The target is a secreted protein from Actinomycetes, and the sequence used here may be a single domain of it.

Target sequence: MRYLSIPFAVLAAGACLSFATPAGATSTPVSAPAAVDGYQVVTLPNANVPNFQRRTVTCPAGKRVIGGGAEAQGNEAILVGSFPTPSGNGWIGLGRQTGNSTVGISVFAICANA

The binder is a 126-residue nanobody, numbered sequentially along its chain rather than by an antibody scheme.

Starting binder: EVQLVESGGGLVQAGDSLRLSCTASGRLPSNYLLAWFRQAPGKEREFVSVILVSRGITDYADSVRGRFSISADSAKNTVYLQMNSLKPEDTAVYYCAVIDFRNPSDGPLQDAMEHWGQGTQVTVSS

In silico complex, binder last:
């Protein structure tokens, strides 16, 4: 929906009526932002792994990573690392929690066509 | 090439303390994990402790938590394992191993390690 447009211009819309409209009310203002070609977020959902064991999510074939992140969940959990794979096509996350040999880790990568 | 040399093993009595050292030489990455593993006769090698040397973040196997402490001296490229309140069950060959922090391997830590030391024997008599 956004661009901004408009809504339901609907409404009516717009316009309210004032329904009688303001001058210059073209419904454009916002063209969609230029998309990053092939933009896609891929996620490795939370799962328990041993402390310090890496979890890696990989972009689909033909794409490269342009961003990413990870989350560590658990008792006083810390995110030990969050960084792209050396090949540039994925994201790595790892963490540790206190008092347990495993930690919940999720990882996501933001991918785009190379 | 990275080489790791463990030292400090020996024969001690139950209740004693011992400090192992793992000294690294060669071209080490700027940031790495160093872990200690141990293998008793007839048993599989098991995880003992790990440190991320750049930040001092550590973990321990439950069987040694509270008794063992891992620390790093970056100026000497050496990681220590202080082992207190030793028990006969701690008898094993102790190995240090390292992996570049950025290495993409995501299996169990033991299987991901890039370089291993030769091992040092620790024997705890009752």
């Amino acid at each position: 929906m956004r661009y901004l447009s408009i809504p339901f211009a609907v409404l009516a819309a717009g316009a309210c009526l004032s329904f009688a409209t303001p001058a210059g009310a073209t419904s454009t203002p916002v063209s969609a932002p230029a998309a990053v070609d092939g933009y896609q977020v891929v996620t490795l959902p939370n799962a328990n792994v041993p402390n310090f064991q890496r979890r890696t999510v990989t972009c689909p074939a033909g794409k490269r990573v342009i961003g990413g992140g990870a989350e560590a969940q658990g008792n006083e959990a810390i995110l030990v690392g969050s960084f792209p794979t050396p090949s540039g096509n994925g994201w790595i996350g790892l963490g540790r929690q206190t008092g347990n040999s495993t930690v919940g880790i999720s990882v996501f990568a933001i991918c785009a066509n190379a | 090439e990275v080489q790791l040399v463990e030292s400090g093993g020996g024969l001690v009595q139950a209740g004693d303390s011992l400090r192992l050292s793992c000294t690294a030489s060669g071209r080490l990455p700027s940031n790495y994990l160093l872990a200690w593993f141990r293998q008793a006769p007839g048993k599989e090698r098991e995880f003992v402790s790990v440190i991320l040397v750049s930040r001092g973040i550590t973990d321990y196997a439950d069987s040694v938590r509270g008794r063992f402490s891992i620390s790093a001296d970056s100026a000497k490229n050496t990681v220590y394992l202080q082992m207190n309140s030793l028990k006969p069950e701690d008898t094993a060959v102790y190995y240090c191993a390292v992996i570049d922090f950025r290495n993409p391997s995501d299996g169990p830590l033991q299987d991901a390690m890039e370089h291993w030391g030769q091992g040092t024997q620790v024997t705890v008599s009752s």

The site spans target residues Asn51 to Thr56, Ile78 to Gly81, Phe83 to Pro86, and Ile92, Leu94 and Arg96, a mix of strands and loops. Every structure and outcome here is a computed view of the interface, not a laboratory measurement. All edits are on the binder, and each mutant is made from and compared with the best design so far.

## Mutant 1

Arg55Tyr + Thr58Val changes CDR2. The binder's Arg55 hydrogen-bonds to the backbone of target Val80, and the Thr58 backbone bonds to target Arg96. Predicted binding goes down, so the starting design stays. Tyr55 finds no steady contact, and Val58 only grazes target Phe52 and Arg96. Losing both bonds probably matters, though the two edits cannot be separated.

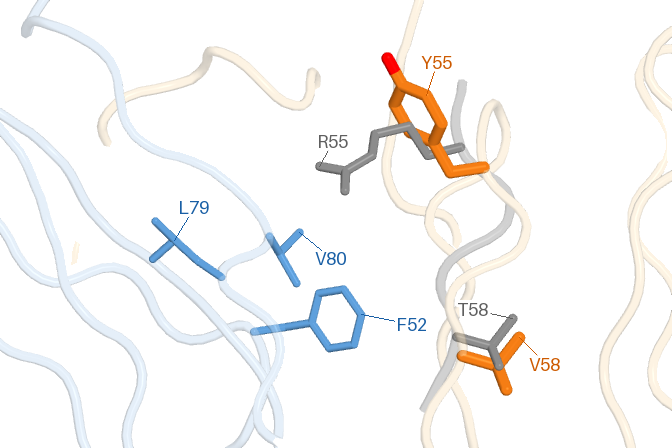
Arg55Tyr + Thr58Val near target Phe52, Leu79 and Val80, with old side chains gray, new ones orange and target residues blue. Dashes in these pictures mark polar contacts in a single prediction; some don't hold up in repeat predictions, and the text doesn't count them.

## Mutant 2

Leu52Ile + Ile57Leu swaps two CDR2 isomers. The binder's Leu52 brushes target Phe52 and Val80, while Ile57 rests against target Phe52 and Arg96. The variant's predicted affinity is far lower, and it is dropped. No reliable bound arrangement emerges. Hydrophobicity hardly changes, so side-chain branching may matter at one or both positions.

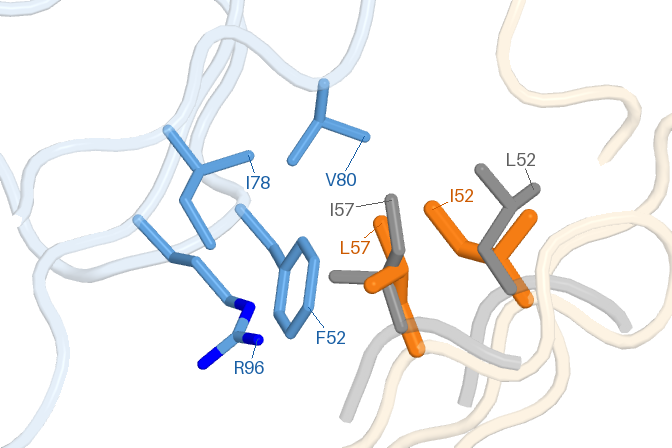
Leu52Ile + Ile57Leu near target Phe52, Ile78, Val80 and Arg96.

## Mutant 3

Ser105Asn + Gly107Ser alters CDR3, where Ser105 lightly touches target Arg54 and Gly107 lightly touches target Gln53. The expected effect on affinity is beneficial, and both edits carry forward. The new residues remain marginal contacts, but the binder's Pro108 now lies against target Gln53. Replacing a flexible glycine may steady the loop, although the contacts explain little.

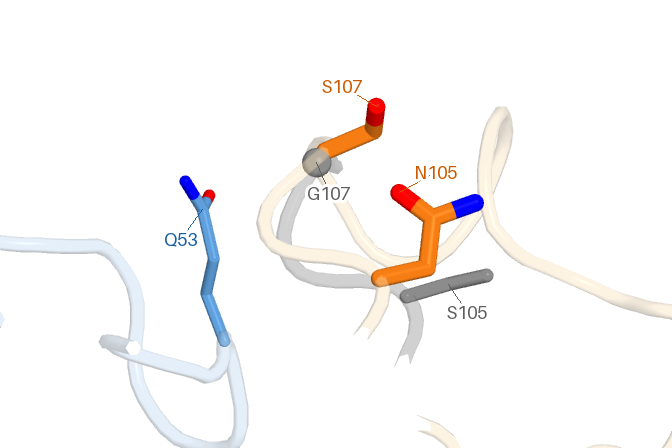
Ser105Asn + Gly107Ser beside target Gln53.

## Mutant 4

In Phe101Val + Gln110Leu, the old Phe101 covers target Val80, Gly81, Phe83 and Leu94, and its backbone bonds to target Arg54. Gln110 has no lasting contact. With these edits the complex is predicted to form more readily, and both are kept.

Val101 retains the backbone bond and the Phe83 contact, while Leu110 stays off the target. The binder's Leu52 and Ile57 now reach target Val80, and its Arg55 gains a bond to the backbone of target Leu79, though Pro104 and Pro108 each lose a contact. Removing the ring may let CDR2 settle closer, but Leu110 could also contribute.

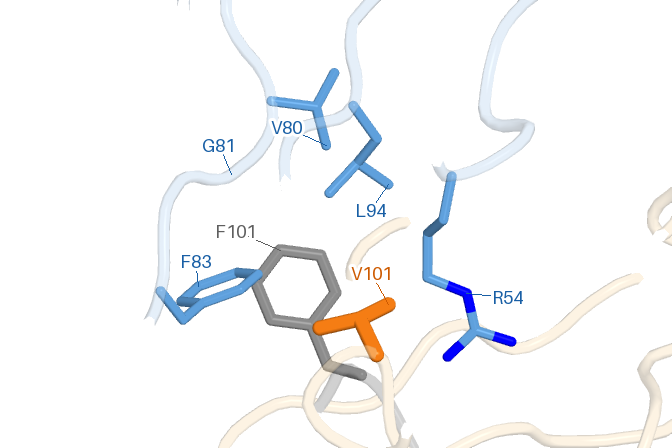
Phe101Val among target Arg54, Val80, Gly81, Phe83 and Leu94.

## Mutant 5

Ile57Tyr + Asn105Leu replaces an isoleucine lying on target Phe52 and Val80, and an asparagine whose backbone now bonds to target Arg54. For predicted binding, the pair is strongly detrimental and is discarded. Tyr57 touches target Phe52, Ile78 and Arg96, while Leu105 loses the bond. The binder's Arg55 and Thr58 lose their hydrogen bonds too, suggesting that the larger ring displaces CDR2.

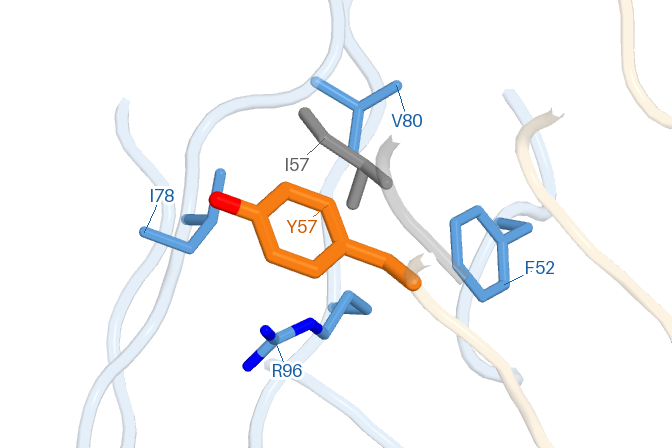
Ile57Tyr near target Phe52, Ile78, Val80 and Arg96.

## Mutant 6

Thr58Ile + Asn103Asp changes two residues that bond through their backbones, to target Arg96 and Arg54 respectively. Predicted binding is flat, and the best design so far stands. Both bonds survive, as is plausible when the main chain makes them. The new negative charge brings no evident gain, despite the nearby target arginine.

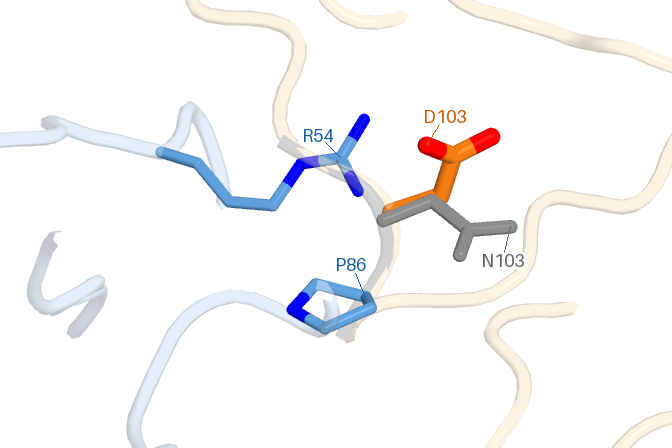
Asn103Asp near target Arg54 and Pro86.

## Mutant 7

Arg102Ile + Pro104Val edits CDR3, where Arg102 leans on target Phe83 and Pro104 nestles among target Thr56, Thr85, Pro86 and Ile92. Computed affinity is much lower, and neither edit is kept. The variant has no dependable placement on the target. It may miss arginine's long reach, proline's hold on the backbone, or both.

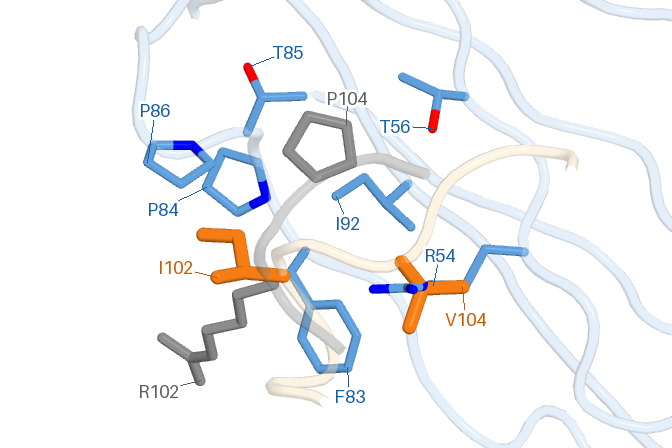
Arg102Ile + Pro104Val laid onto the earlier design's pose, near target Arg54, Thr56, Phe83 to Pro86 and Ile92.

## Mutant 8

Pro104Ser changes only the proline that sits against target Thr56, Thr85, Pro86 and Ile92. The predicted effect on affinity is detrimental, so proline stays. Of those four partners, Ser104 keeps only Ile92. A small polar side chain probably fills this niche less well and leaves the loop looser.

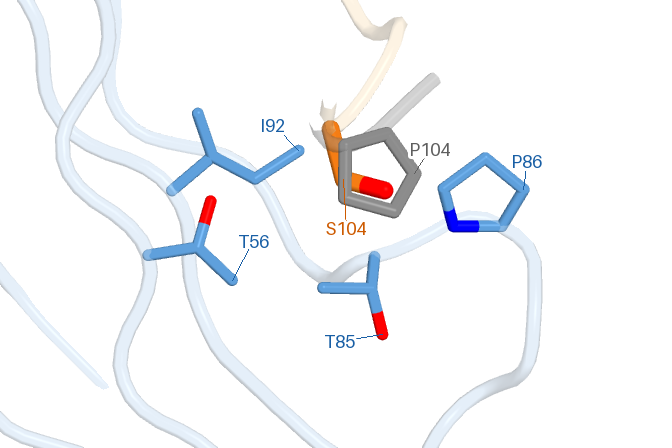
Pro104Ser among target Thr56, Thr85, Pro86 and Ile92.

## Mutant 9

Asn105Ser + Asp106Thr restores the original serine and alters its neighbor. The Asn105 backbone bonds to target Arg54. Asp106 lies along target Arg54 to Thr56, bonding to both the backbone and side chain of Thr56 and, through its own backbone, to target Gln53.

The complex is expected to form less readily, and the pair is set aside. Ser105 loses its bond, and Thr106 keeps the Gln53 bond but loses Thr56 altogether. Threonine likely cannot reproduce the carboxylate's hydrogen bonding, though the reversion may share the cost.

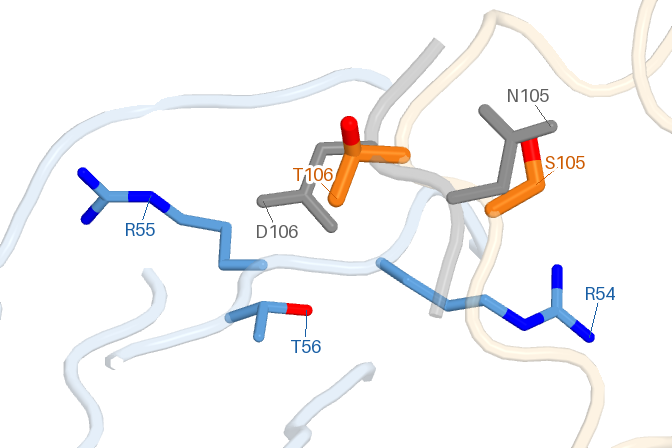
Asn105Ser + Asp106Thr beside target Arg54, Arg55 and Thr56.

## Mutant 10

Pro104Trp puts the largest side chain where proline meets target Thr56, Thr85, Pro86 and Ile92. For modelled binding, this is severely detrimental, and it is not kept. Trp104 moves over to target Phe52, Gln53 and Arg54. The binder's Asp106 gains a salt bridge with target Arg54, but Asp100 and Val101 lose their backbone bonds to it. The ring seems too large for the niche, forcing CDR3 to rearrange.

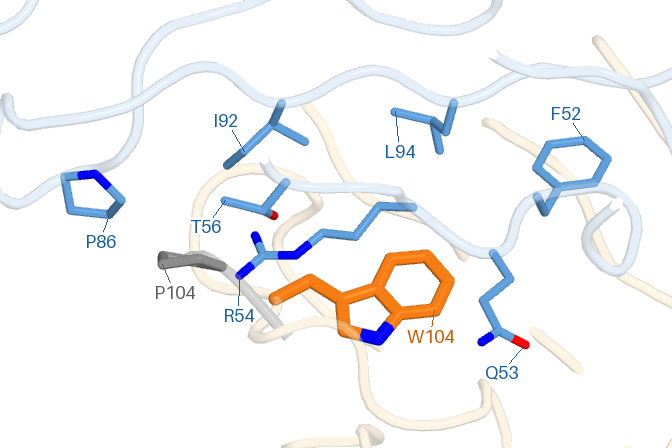
Pro104Trp with target Phe52 to Arg54, Thr56, Pro86, Ile92 and Leu94.

## Mutant 11

Pro104Tyr + Asn105Asp replaces that same nestled proline and the asparagine whose backbone bonds to target Arg54. Predicted binding falls sharply, leaving the best design so far unchanged. Tyr104 abandons the niche, bonding instead to target Arg54 and the backbone of target Phe52. Asp105 barely reaches Arg54, and the binder's Asp100 loses its bond there. As with tryptophan, the loop appears displaced.

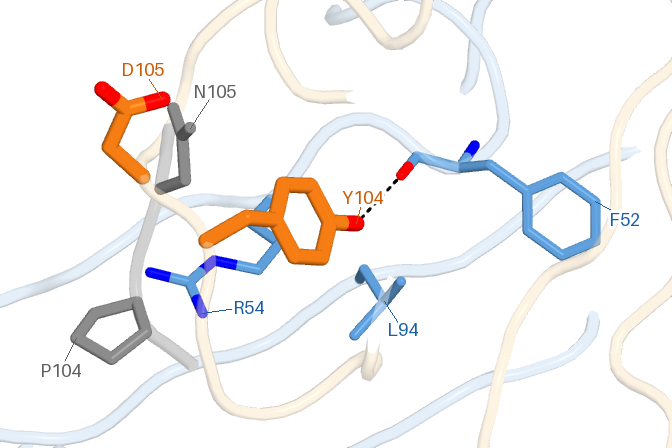
Pro104Tyr + Asn105Asp, with the old binder laid onto the new pose, near target Phe52, Arg54 and Leu94.

## Mutant 12

In Val101Lys + Leu109Tyr, the old valine touches target Phe83 and bonds through its backbone to target Arg54, while the leucine rests on target Phe52. The variant's expected affinity is far lower, and it is dropped. Lys101 bonds to the backbone of target Val80, and Tyr109 to that of target Asn51. However, the Arg54 bond disappears, as do the bonds from the binder's Arg55 to target Leu79 and Val80. Lysine may be competing with that arginine for the same strand.

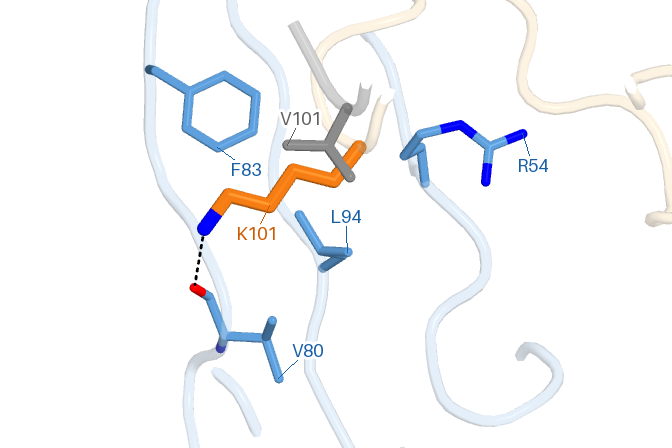
Val101Lys near target Arg54, Val80, Phe83 and Leu94.

## Mutant 13

Leu33Tyr enlarges a CDR1 residue that contacts target Phe52. The computed effect on affinity is strongly detrimental, so the edit is discarded. Tyr33 touches more of the target, reaching Phe52, Arg54, Val80 and Leu94, while the binder's Arg55 loses its bond to target Leu79. The extra contacts may reflect crowding rather than a good fit.

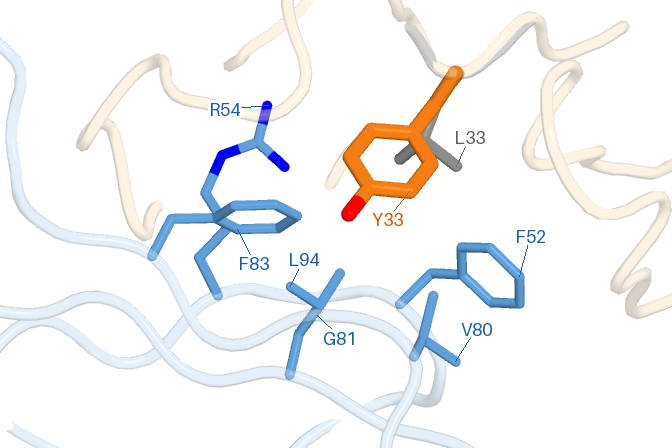
Leu33Tyr among target Phe52, Arg54, Val80, Gly81, Phe83 and Leu94.

## Mutant 14

Asp106Glu + Leu109Asp lengthens the aspartate bonded to target Gln53 and Thr56, and charges the position that lies on target Phe52. The complex is predicted to form much less readily, and neither edit is retained. No convincing binding mode results. Glutamate may overshoot Thr56, and a carboxylate is a poor partner for an aromatic face, so either could be responsible.

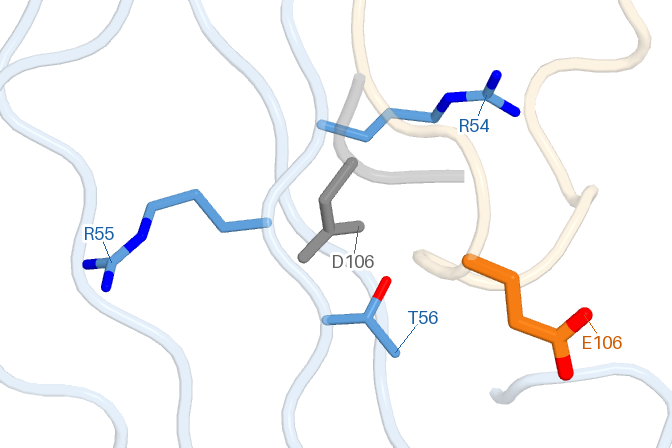
Asp106Glu laid onto the earlier design's pose, beside target Arg54, Arg55 and Thr56.

## Mutant 15

Asn31Gln + Pro104Phe changes a CDR1 residue that skims target Phe83, along with the proline against target Thr56, Thr85, Pro86 and Ile92. For predicted binding, the pair is highly detrimental and is set aside. Gln31 makes no stable contact, and Phe104 holds only Thr56. Given the result with tryptophan alone, the aromatic ring is the likelier cause.

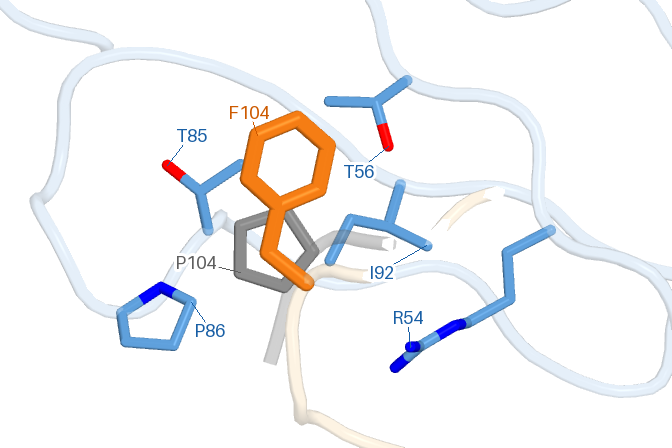
Pro104Phe near target Arg54, Thr56, Thr85, Pro86 and Ile92.

## Mutant 16

Leu33Val shortens the CDR1 side chain resting on target Phe52. Predicted binding goes up, and this becomes the best design so far. Val33 still touches Phe52. The binder's Val101 now presses against target Arg54 and Leu94, although it loses its backbone bond to Arg54 and Ile57 leaves target Val80. Together with the tyrosine result, this suggests that space at position 33 is tight.

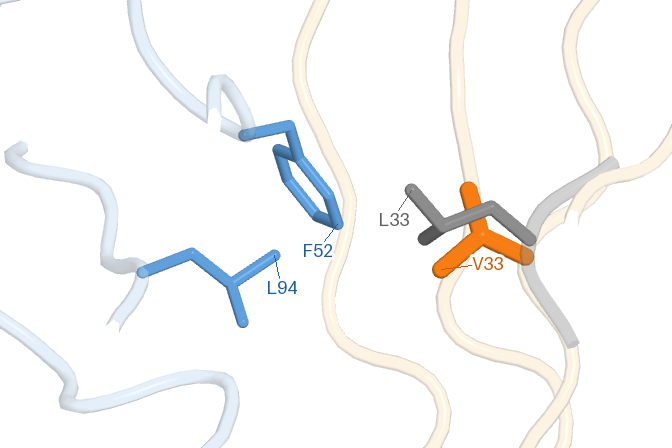
Leu33Val near target Phe52 and Leu94.

## Mutant 17

Val101Ala trims the residue touching target Arg54, Phe83 and Leu94. The variant's predicted affinity is similar, so valine stays. Ala101 keeps Phe83 and Leu94 but loses Arg54, and the binder's Asp59 no longer lies against target Arg96. A methyl group appears to be enough here.

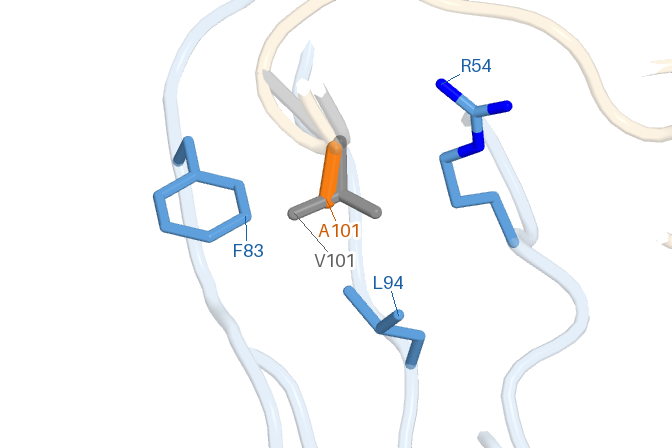
Val101Ala near target Arg54, Phe83 and Leu94.

## The best design

The best design overall is mutant 16, which carries Leu33Val + Phe101Val + Ser105Asn + Gly107Ser + Gln110Leu. It is predicted to bind far better than the starting design, and its interface is modelled with confidence.

Final binder: EVQLVESGGGLVQAGDSLRLSCTASGRLPSNYVLAWFRQAPGKEREFVSVILVSRGITDYADSVRGRFSISADSAKNTVYLQMNSLKPEDTAVYYCAVIDVRNPNDSPLLDAMEHWGQGTQVTVSS

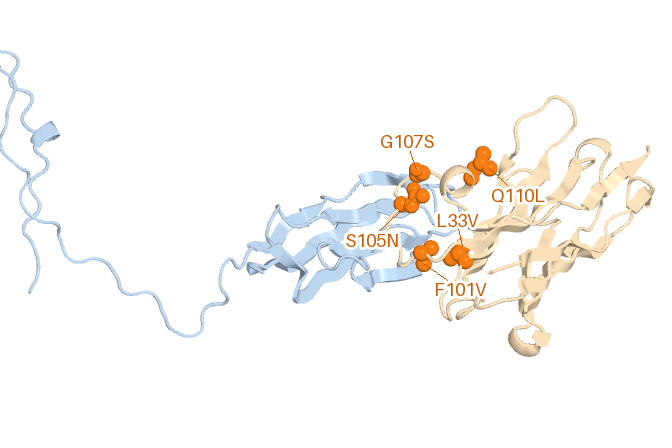
The whole final complex, with the target pale blue, the binder pale orange and side chains that differ from the start as orange spheres.

## What this target wants

The predictions favor aliphatic side chains around target Phe52, supplied by the binder's Val33, Val50, Ile57 and Leu109, with Leu52 on target Val80. Position 33 does best with valine. At 101, facing target Phe83 and Leu94, valine or alanine suffices.

They also favor keeping the polar anchors. In CDR2, Arg55 bonds to the backbone of target Leu79 and Val80, Asp59 bonds to target Asn51, and the Thr58 backbone bonds to target Arg96. In CDR3, the backbones of residues 100, 103 and 105 hold target Arg54, and Asp106 grips target Gln53 and Thr56. Arg102 rests on target Phe83, and proline is the preferred residue at 104, against target Thr56, Thr85 and Ile92. Positions 58 and 103 appear to tolerate some change.

The clearest thing to avoid is an aromatic ring at binder position 33 or 104. Paired edits also caution against tyrosine at 55 or 57, lysine at 101, replacing Asp106, and a bulky or charged residue at 109. Across these predictions, new contacts rarely compensate for disturbing the existing hydrogen bonds.